Shaping a minibinder against DinB

How does a small protein grip a surface crowded with charges that water already solvates well? This site on the damage-inducible protein DinB, from a Chloroflexota bacterium, mixes arginines, histidines and acidic residues with aromatic and aliphatic side chains. A binder must make up for the water it displaces.

The target sequence is: MNEVFLDLYKHNLWANQKLLAACESLPAEVLDADAKGTYGTIRDTLVHLLAAEGRYLSAISGQEQPPADALREGDFPGVAVLKNRARVSGTALRELAESAESNELMKIERGGEQFEIPLSIFFAQAINHATEHRSHVCTILTQQGIEPPRVDIWGYWETAESTGRAYRRSRR

The starting binder, 74 residues long, is: FRGLKEELRKILPDEKAVIVVWRSADGIADVLQKGKVEEAKELAKRVLKKKGFDIDDEETLRRVAKAIDEPIFD

The two are predicted to dock like this:
């Protein structure tokens, strides 16, 4: 088990939950806002972030994901639905990361061709992708004059202090 | 989907059609990940038709699916 890997996936689950919780109270006009250099609206970005996480989970686990929440022509299932989806997929990814070996190879078939790809690359991409799109949402929030939730690793570490991993300094 | 809108603009005749496909791209990618290319093309055709675009040209639908279907993943 790789402690960095596990911490990244613990953070991913926590960060998505925190971001989605902050988005639950946003008015529709904010959910429909975008900013230059980002992916799309907050609405579009949240759907894409979690749809892609589902595909990474499916690829890593070898199991087909359930159909996405009717991702028909930009349908938005609601933040509460996405939050529950993120809890399920994030928990599953964290559990897989706990047992993963970095040198494992996956066989993937795409377009009638077969590929062998390191499992570690899928795990890395899932984290990289989620960080990018969470940043897009936070950027749009800032442009709207809304303080984004703190979703970085230090925010996670401060929260995780209550779980028994607290750093204690020896004082005399 | 970095650059996907730009690629779709080369394929589809109208910006609204581009946005329709782009917003459905995750659903199409899910189907493509299962290796179901013809099903992915039918999904693209269906979402376009629901928004008033009757695009049934096979080459156009093939190019849309190819633009969404990266060699490894998006």
């Amino acid at each position: 088990m790789n402690e960095v890997f596990l911490d990244l996936y613990k953070h991913n689950l926590w960060a998505n939950q925190k971001l989605l919780a902050a988005c639950e109270s946003l008015p529709a006009e904010v959910l429909d806002a975008d900013a230059k250099g980002t992916y799309g609206t907050i609405r579009d970005t949240l759907v894409h972030l979690l749809a892609a996480e589902g595909r990474y989970l499916s690829a890593i686990s070898g199991q087909e994901q359930p159909p996405a929440d009717a991702l028909r022509e930009g349908d938005f299932p609601g933040v509460a639905v996405l939050k529950n989806r993120a809890r399920v997929s994030g928990t599953a990814l964290r559990e897989l990361a706990e047992s993963a070996e970095s040198n494992e190879l996956m066989k993937i078939e795409r377009g009638g061709e077969q590929f062998e790809i390191p499992l570690s690359i899928f795990f890395a991409q899932a984290i990289n992708h989620a960080t990018e799109h969470r940043s897009h949402v936070c950027t749009i929030l800032t442009q709207q004059g809304i303080e984004p939730p703190r979703v970085d690793i230090w925010g996670y570490w401060e929260t995780a202090e209550s779980t028994g991993r607290a750093y204690r300094r020896s004082r005399r | 989907f970095r650059g996907l809108k730009e690629e779709l603009r080369k394929i589809l005749p109208d910006e609204k059609a581009v946005i329709v496909v782009w917003r459905s791209a995750d659903g199409i990618a899910d189907v493509l990940q299962k290796g179901k290319v013809e099903e992915a093309k039918e999904l693209a055709k269906r979402v376009l038709k629901k928004k008033g675009f009757d695009i049934d040209d096979e080459e156009t639908l093939r190019r849309v699916a190819k633009a969404i279907d990266e060699p490894i993943f998006d």

All structures and binding effects here come from computation, not measurement. Each round mutates the baseline, the best design so far, in several places at once, so no mutation can take sole credit or blame. Mutated residues belong to the binder, and the partners they touch belong to the target.

Are Phe1 to Arg and Leu32 to Phe likely to harm binding? Phe1, in a loop, rests against target Tyr39 and His48, while Leu32 in helix 2 has no steady partner. Yes, they are likely harmful, and the baseline stays. Arg1 only grazes Tyr39, and Phe32 grazes Glu109, suggesting that lost aromatic packing goes uncompensated.

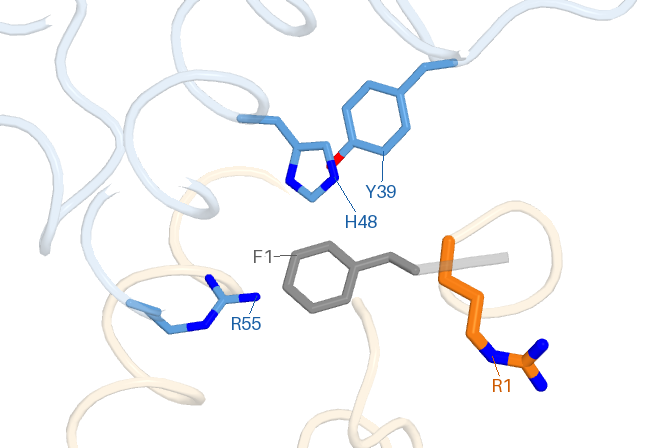
Phe1 to Arg is shown with the old side chain gray, the new one orange, and target Tyr39, His48 and Arg55 blue. Only one of the repeated predictions is pictured each time, with dashes for its possible hydrogen bonds; the text goes by what most predictions agree on, which may be fewer bonds.

Would Ser24 to Thr, Leu32 to Ser and Lys34 to Tyr, all in helix 2, hurt the interaction? Ser24 hydrogen-bonds to the backbone of target Glu73, and Lys34 lies against Glu64. Yes, they likely hurt it badly. The variant cannot be placed reliably, so its contacts offer no explanation.

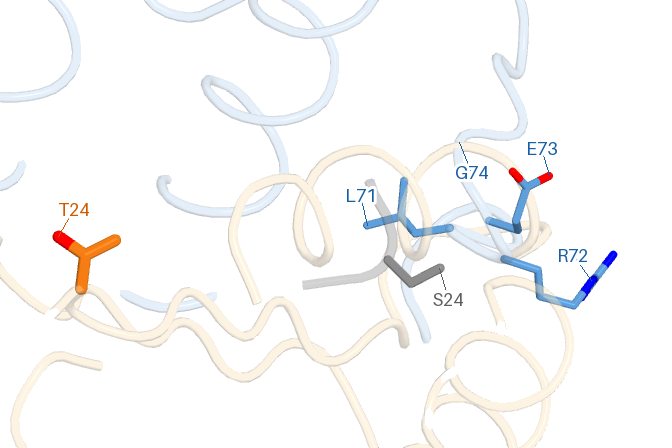
Ser24 to Thr is overlaid on the baseline pose near target Arg72 and Glu73.

Ser24 to His, Gln33 to Asp and Glu70 to Asp leave binding about equal: true or false? Ser24 bonds to target Glu73 and Gln33 to the Arg55 backbone, while Glu70, in the terminal loop, brushes Arg110. False; predicted binding is far worse. No dependable pose emerges, though crowding at position 24 is one possible cause.

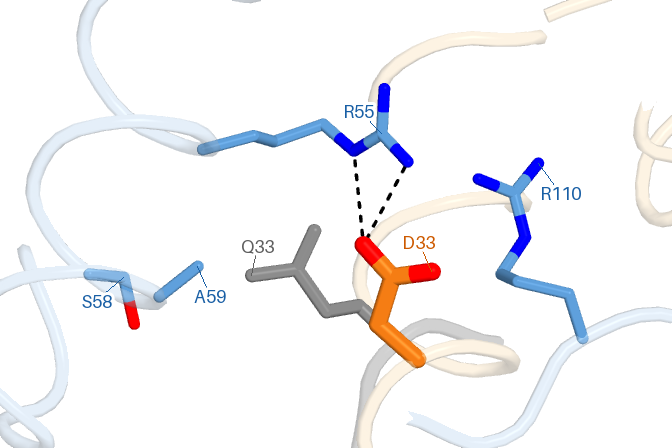
Gln33 to Asp appears with target Arg55, Ser58 and Ala59.

Does a variant with Glu70 to Trp and Asp74 to Gln bind less tightly than the baseline? Glu70 brushes target Arg110, and the terminal Asp74 has no steady partner. No, it is predicted to bind more tightly and becomes the baseline. The Trp70 backbone hydrogen-bonds to Arg110, and the Gln74 backbone to His48 and His129. Shedding two negative charges may help the loop settle against the target.

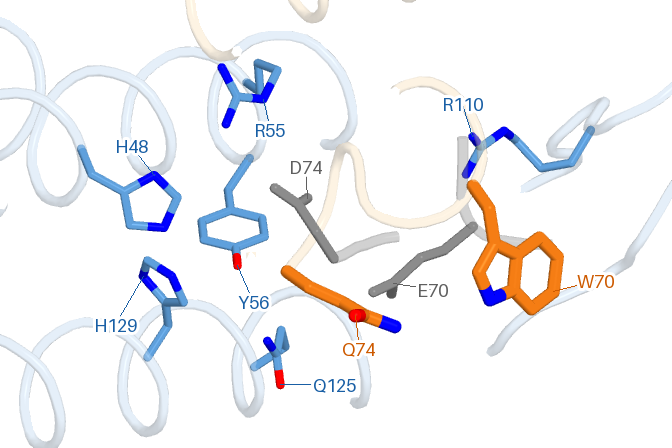
Glu70 to Trp and Asp74 to Gln appear with target His48, Arg110 and His129.

Would Ser24 to Gln, Lys34 to Arg and Phe73 to Gln outperform this baseline? Ser24 now skims target Arg72 through Gly74, Lys34 meets Glu64, and Phe73 in the terminal loop nestles against Arg55, Tyr56, Ala59 and Phe122. No, the variant is expected to underperform greatly. Its placement is uncertain, but losing a hydrophobic ring may contribute.

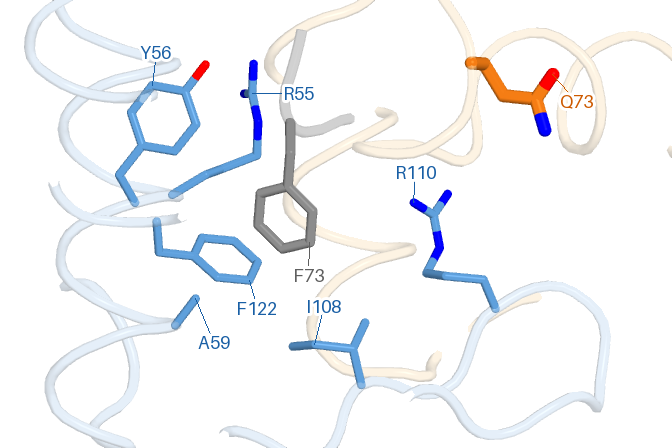
Phe73 to Gln is overlaid on the baseline pose near target Tyr56 and Phe122.

Are Asp30 to Glu, Val47 to Tyr and Phe73 to Leu likely to be harmful? Asp30 in helix 2 salt-bridges target Arg55, Val47 in helix 3 touches Glu73, and Phe73 lies against Tyr56 and its neighbors. Yes, they likely weaken binding. The pose shifts: Glu30 pairs with Arg72 instead, Leu73 moves to Ile108 and Arg110, and Tyr47 stays on Glu73. The longer acid may suit Arg55 less well.

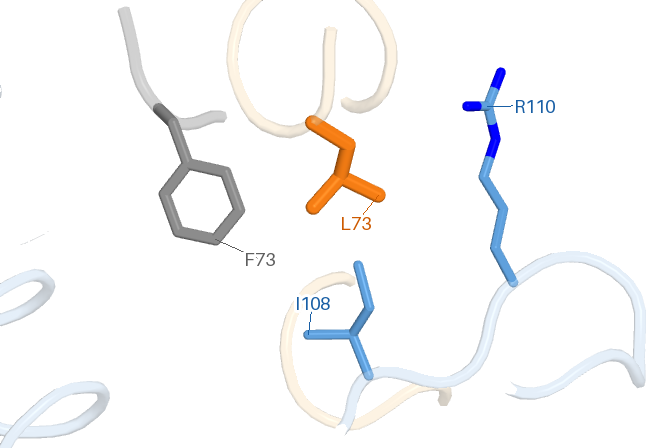
Phe73 to Leu appears near target Ile108 and Arg110, with the old binder superimposed.

Would Phe1 to Val, Ile72 to Lys and Phe73 to Tyr hurt the interaction? Phe1 touches target Tyr39 and His48, Ile72 contacts Arg55 and Arg110, and Phe73 occupies the Tyr56 patch. Yes, they probably hurt it. Val1 loses its partners, Lys72 merely grazes Ile117, and Tyr73 moves to Ile108 and Phe115. Weaker hydrophobic packing at both ends is a plausible cause.

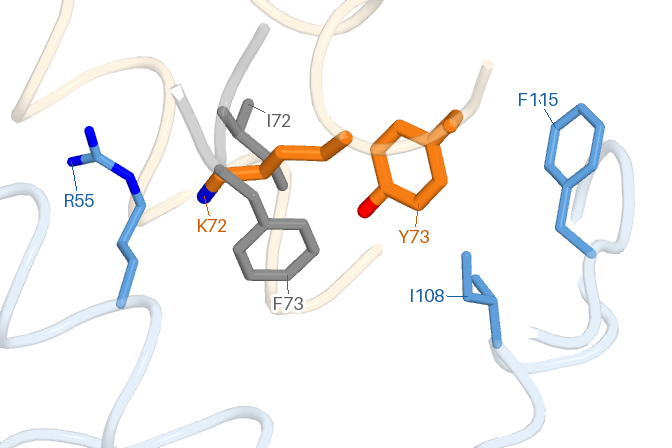
Ile72 to Lys and Phe73 to Tyr appear near target Arg55, Ile108 and Phe115, with the old binder superimposed.

Asp26 to His and Gln74 to Asn leave binding about equal: true or false? Asp26 in helix 2 hydrogen-bonds to target His48 and salt-bridges Arg55, while the Gln74 backbone bonds to His48 and His129. False; computed binding is much worse. His26 hydrogen-bonds to His48 and Arg55 but forms no salt bridge, and Asn74 keeps only His129. Aspartate's charge and compact shape may both matter.

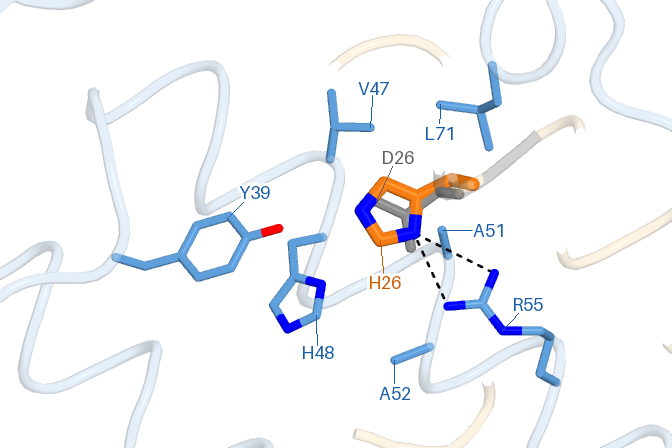
Asp26 to His appears with target His48, Ala51 and Arg55.

True or false: do Ser24 to Tyr, Leu43 to Gln and Ile72 to Tyr loosen binding? Ser24 skims target Arg72, Leu43 in helix 3 leans on it, and Ile72 contacts Arg55 and Arg110. True, modelled binding is weaker. Tyr24 rests on Arg72, Gln43 loses contact, and Tyr72 grazes Tyr56. Salt bridges from binder Glu39 and Arg46 to target Arg72 and Glu73 disappear, which may explain the decline.

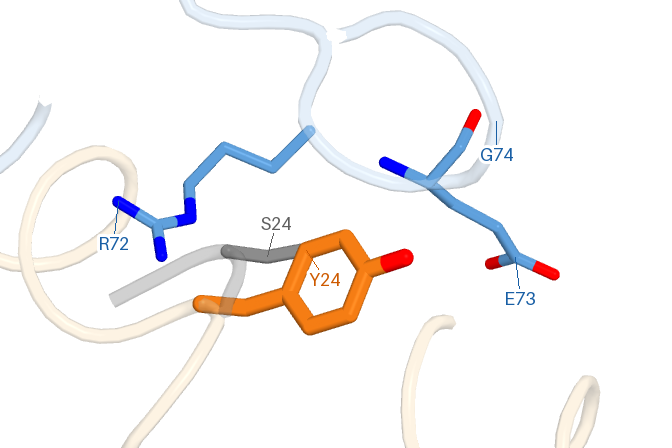
Ser24 to Tyr appears with target Arg72, Glu73 and Gly74.

Would Trp22 to Lys, Gly27 to Trp and Pro71 to Phe outperform the baseline? In helix 2, Trp22 covers target Tyr39 and Asp44 and Gly27 skims Leu71 and Arg72; the loop's Pro71 brushes Arg110. No, the prediction is roughly a tie, so the baseline stays. Lys22 keeps Tyr39, Trp27 lies against Arg72 and Glu73, and Phe71 has no partner. New packing may offset helix 3's lost contacts with Arg72.

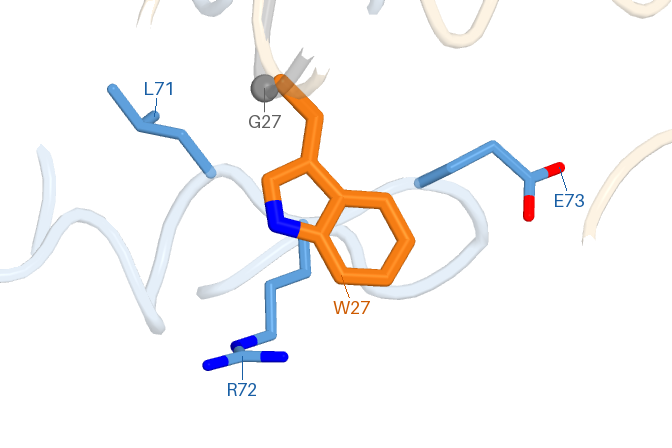
Gly27 to Trp appears with target Leu71, Arg72 and Glu73.

Are Val31 to Thr, Lys34 to Asn and Trp70 to Asp likely to be harmful? Val31 in helix 2 grazes target Arg72, Lys34 meets Glu64, and the Trp70 backbone bonds to Arg110. Yes, they are likely harmful. Thr31 and Asp70 lack steady partners, and Asn34 hardly reaches Glu64. An acid at position 70 may seat the loop less well than tryptophan.

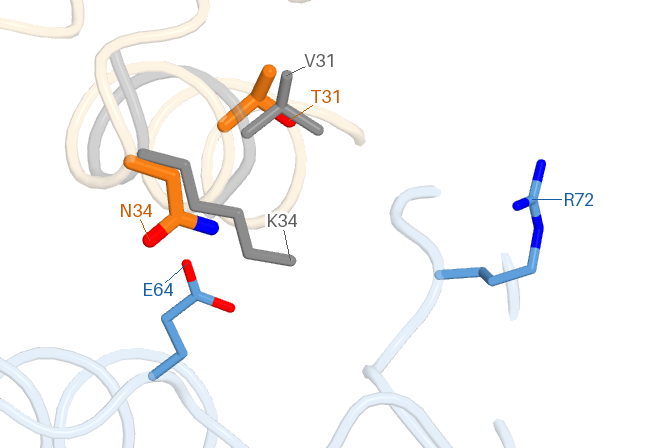
Val31 to Thr and Lys34 to Asn appear with target Glu64 and Arg72.

Would Ser24 to Ala, Lys34 to Gln and Phe73 to Trp hurt the interaction? Ser24 skims the target's Glu73 loop, Lys34 meets Glu64, and Phe73 occupies the Tyr56 patch. No, they are predicted to help, and this variant becomes the baseline. Ala24 fits against Glu73, Gln34 brushes Arg72, and Trp73 rests on Phe115. Better nonpolar packing may outweigh the backbone hydrogen bonds that the terminal loop gives up.

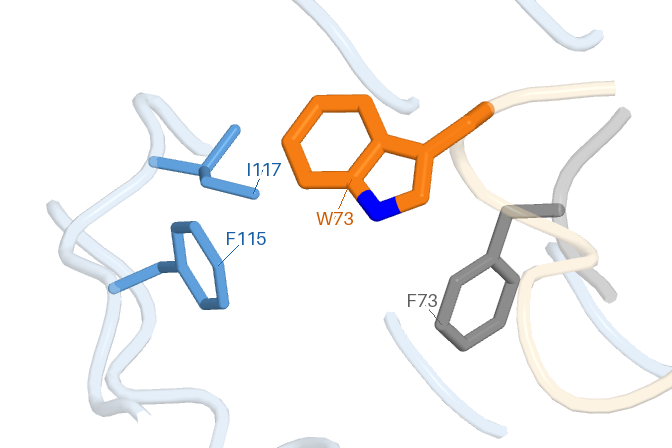
Phe73 to Trp appears near target Phe115 and Ile117, with the old binder superimposed.

Trp22 to Met, Asp26 to Thr and Gln74 to Glu leave binding about equal: true or false? Trp22 covers target Tyr39 and Asp44, Asp26 holds His48 and Arg55, and Gln74 now grazes Gln125 and His129. False; predicted binding is far worse. There is no reliable pose, but losing the Asp26 salt bridge is a reasonable suspect.

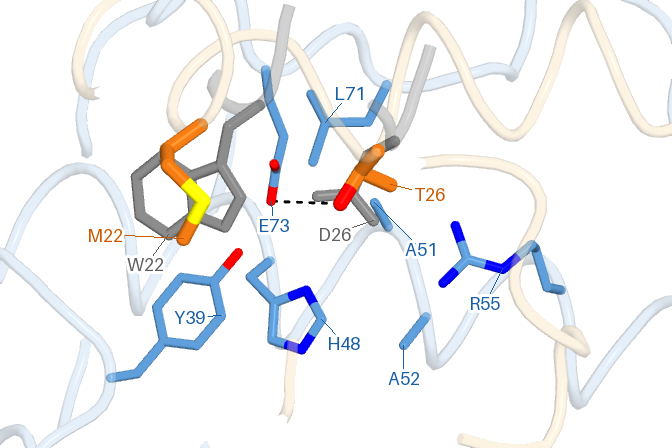
Trp22 to Met and Asp26 to Thr appear with target Tyr39, His48 and Arg55.

Does a variant with Phe1 to Ile, Arg2 to His and Asp26 to Leu bind less tightly? Phe1 touches target His48, Arg2 salt-bridges Glu132, and Asp26 holds His48 and Arg55. Yes, it is expected to bind much less tightly. Its position is unresolved, although leucine's inability to replace a carboxylate's polar bonds probably contributes.

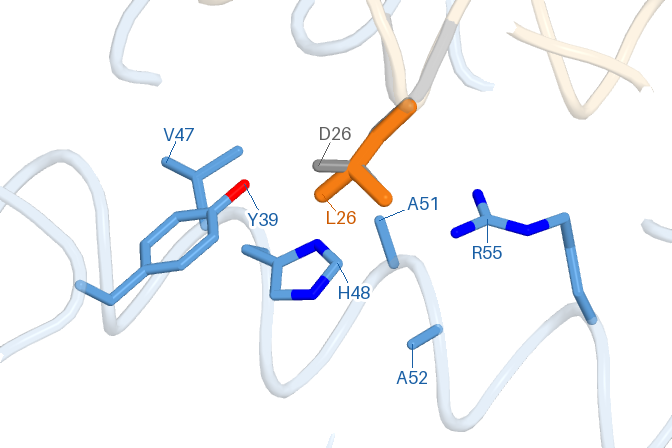
Asp26 to Leu is overlaid on the baseline pose near target His48 and Arg55.

Would Leu12 to Phe, in a loop, and Lys51 to Arg, in helix 3, outperform the baseline? Neither original residue steadily touches the target. No, predicted binding is about the same, and the baseline stays. The replacements also lack partners, which probably explains the tie.

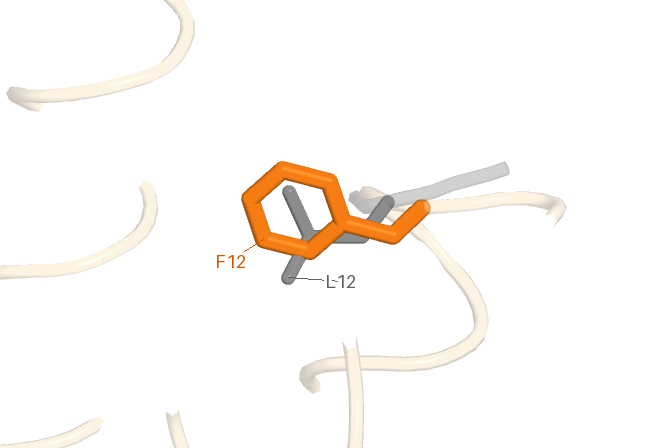
Leu12 to Phe appears with no target residue close enough to draw.

Are Asp26 to Glu, Asp30 to Asn and Leu43 to Phe likely to be harmful? Both aspartates salt-bridge target Arg55, and Leu43 leans on Arg72. Yes, they are likely very harmful. Glu26 keeps the old contacts and Phe43 reaches Arg72 and Glu73, but Asn30 forms no salt bridge and binder Glu39 loses its bridge to Arg72. Weaker charge pairing may contribute, though the contacts do not fully explain so large a drop.

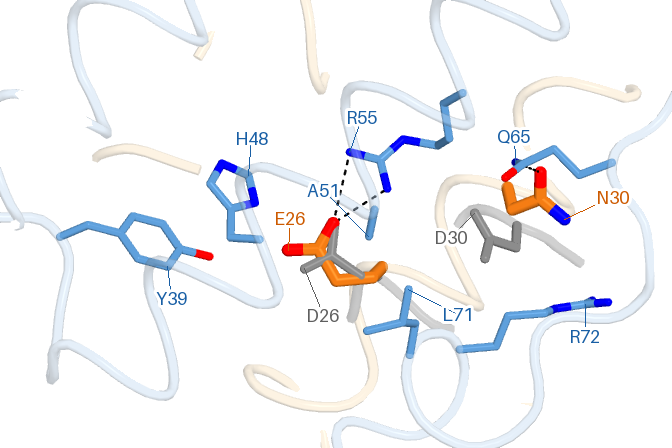
Asp26 to Glu and Asp30 to Asn appear with target His48, Arg55 and Gln65.

Would Phe1 to Ser, Asp26 to Ala and Asp30 to Ala hurt the interaction? Phe1 and Asp26 touch target His48, and both aspartates pair with Arg55. Yes, they likely hurt it severely. No trustworthy pose results, perhaps because Arg55 loses its acidic partners.

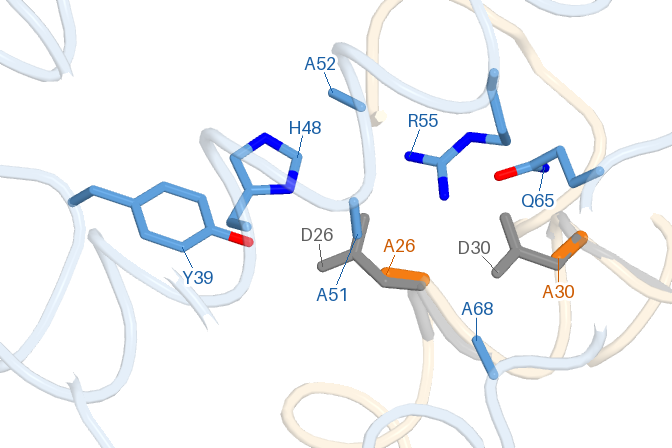
Asp26 to Ala and Asp30 to Ala are overlaid on the baseline pose near target His48, Arg55 and Gln65.

Gly27 to Asp, Val31 to Asp and Asp69 to Phe leave binding about equal: true or false? Gly27 and Val31 skim target Arg72, and Asp69 in helix 4 salt-bridges Arg110. False; modelled binding is far worse. Asp27 pairs with Arg72 while binder Glu39 lets go of it, Asp31 has no partner, and Phe69 simply rests on Arg110. Crowded negative charges on helix 2 and the lost Arg110 bridge may both be costly.

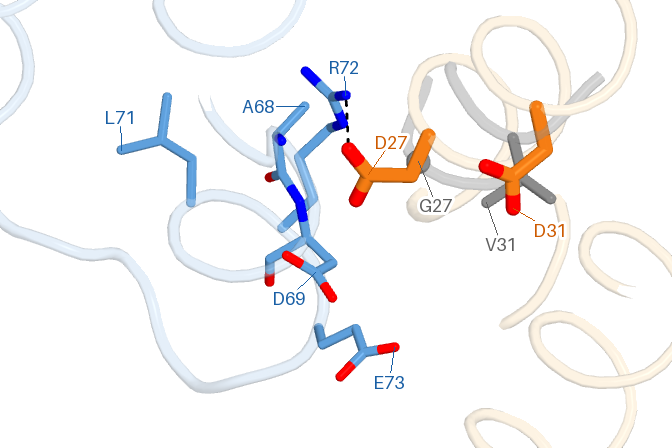
Gly27 to Asp and Val31 to Asp appear with target Leu71, Arg72 and Glu73.

The best design carries Ser24 to Ala, Lys34 to Gln, Glu70 to Trp, Phe73 to Trp and Asp74 to Gln. It is predicted to bind far better than the start, with a confidently modelled interface.

Its sequence is: FRGLKEELRKILPDEKAVIVVWRAADGIADVLQQGKVEEAKELAKRVLKKKGFDIDDEETLRRVAKAIDWPIWQ

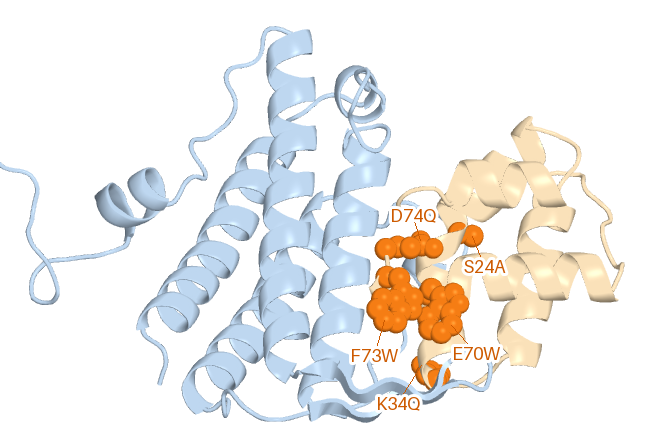
The final complex shows the target in pale blue, the binder in pale orange and the mutated side chains as orange spheres.

The predictions favor an interface centered on binder helix 2, with short acidic side chains at positions 26 and 30 facing target Arg55, and Asp26 also bonding to His48. Every variant that replaces Asp26 fares far worse, even with glutamate, though each carries other mutations too. Aromatic binder residues Phe1 and Trp22 cover target His48 and Tyr39. Around them, complementary charges pair binder Arg2 with target Glu132, Arg23 with Asp44, Glu39 with Arg72, Arg46 and Lys50 with Glu73, and Asp69 with Arg110.

The predictions also favor a small residue at binder position 24 and a terminal loop with tryptophans at 70 and 73, against target Arg110 and Phe115, followed by a neutral glutamine. They argue against anything larger than serine at 24, removing the ring at 1, neutralizing the acids that face Arg55, or crowding more acids onto helix 2.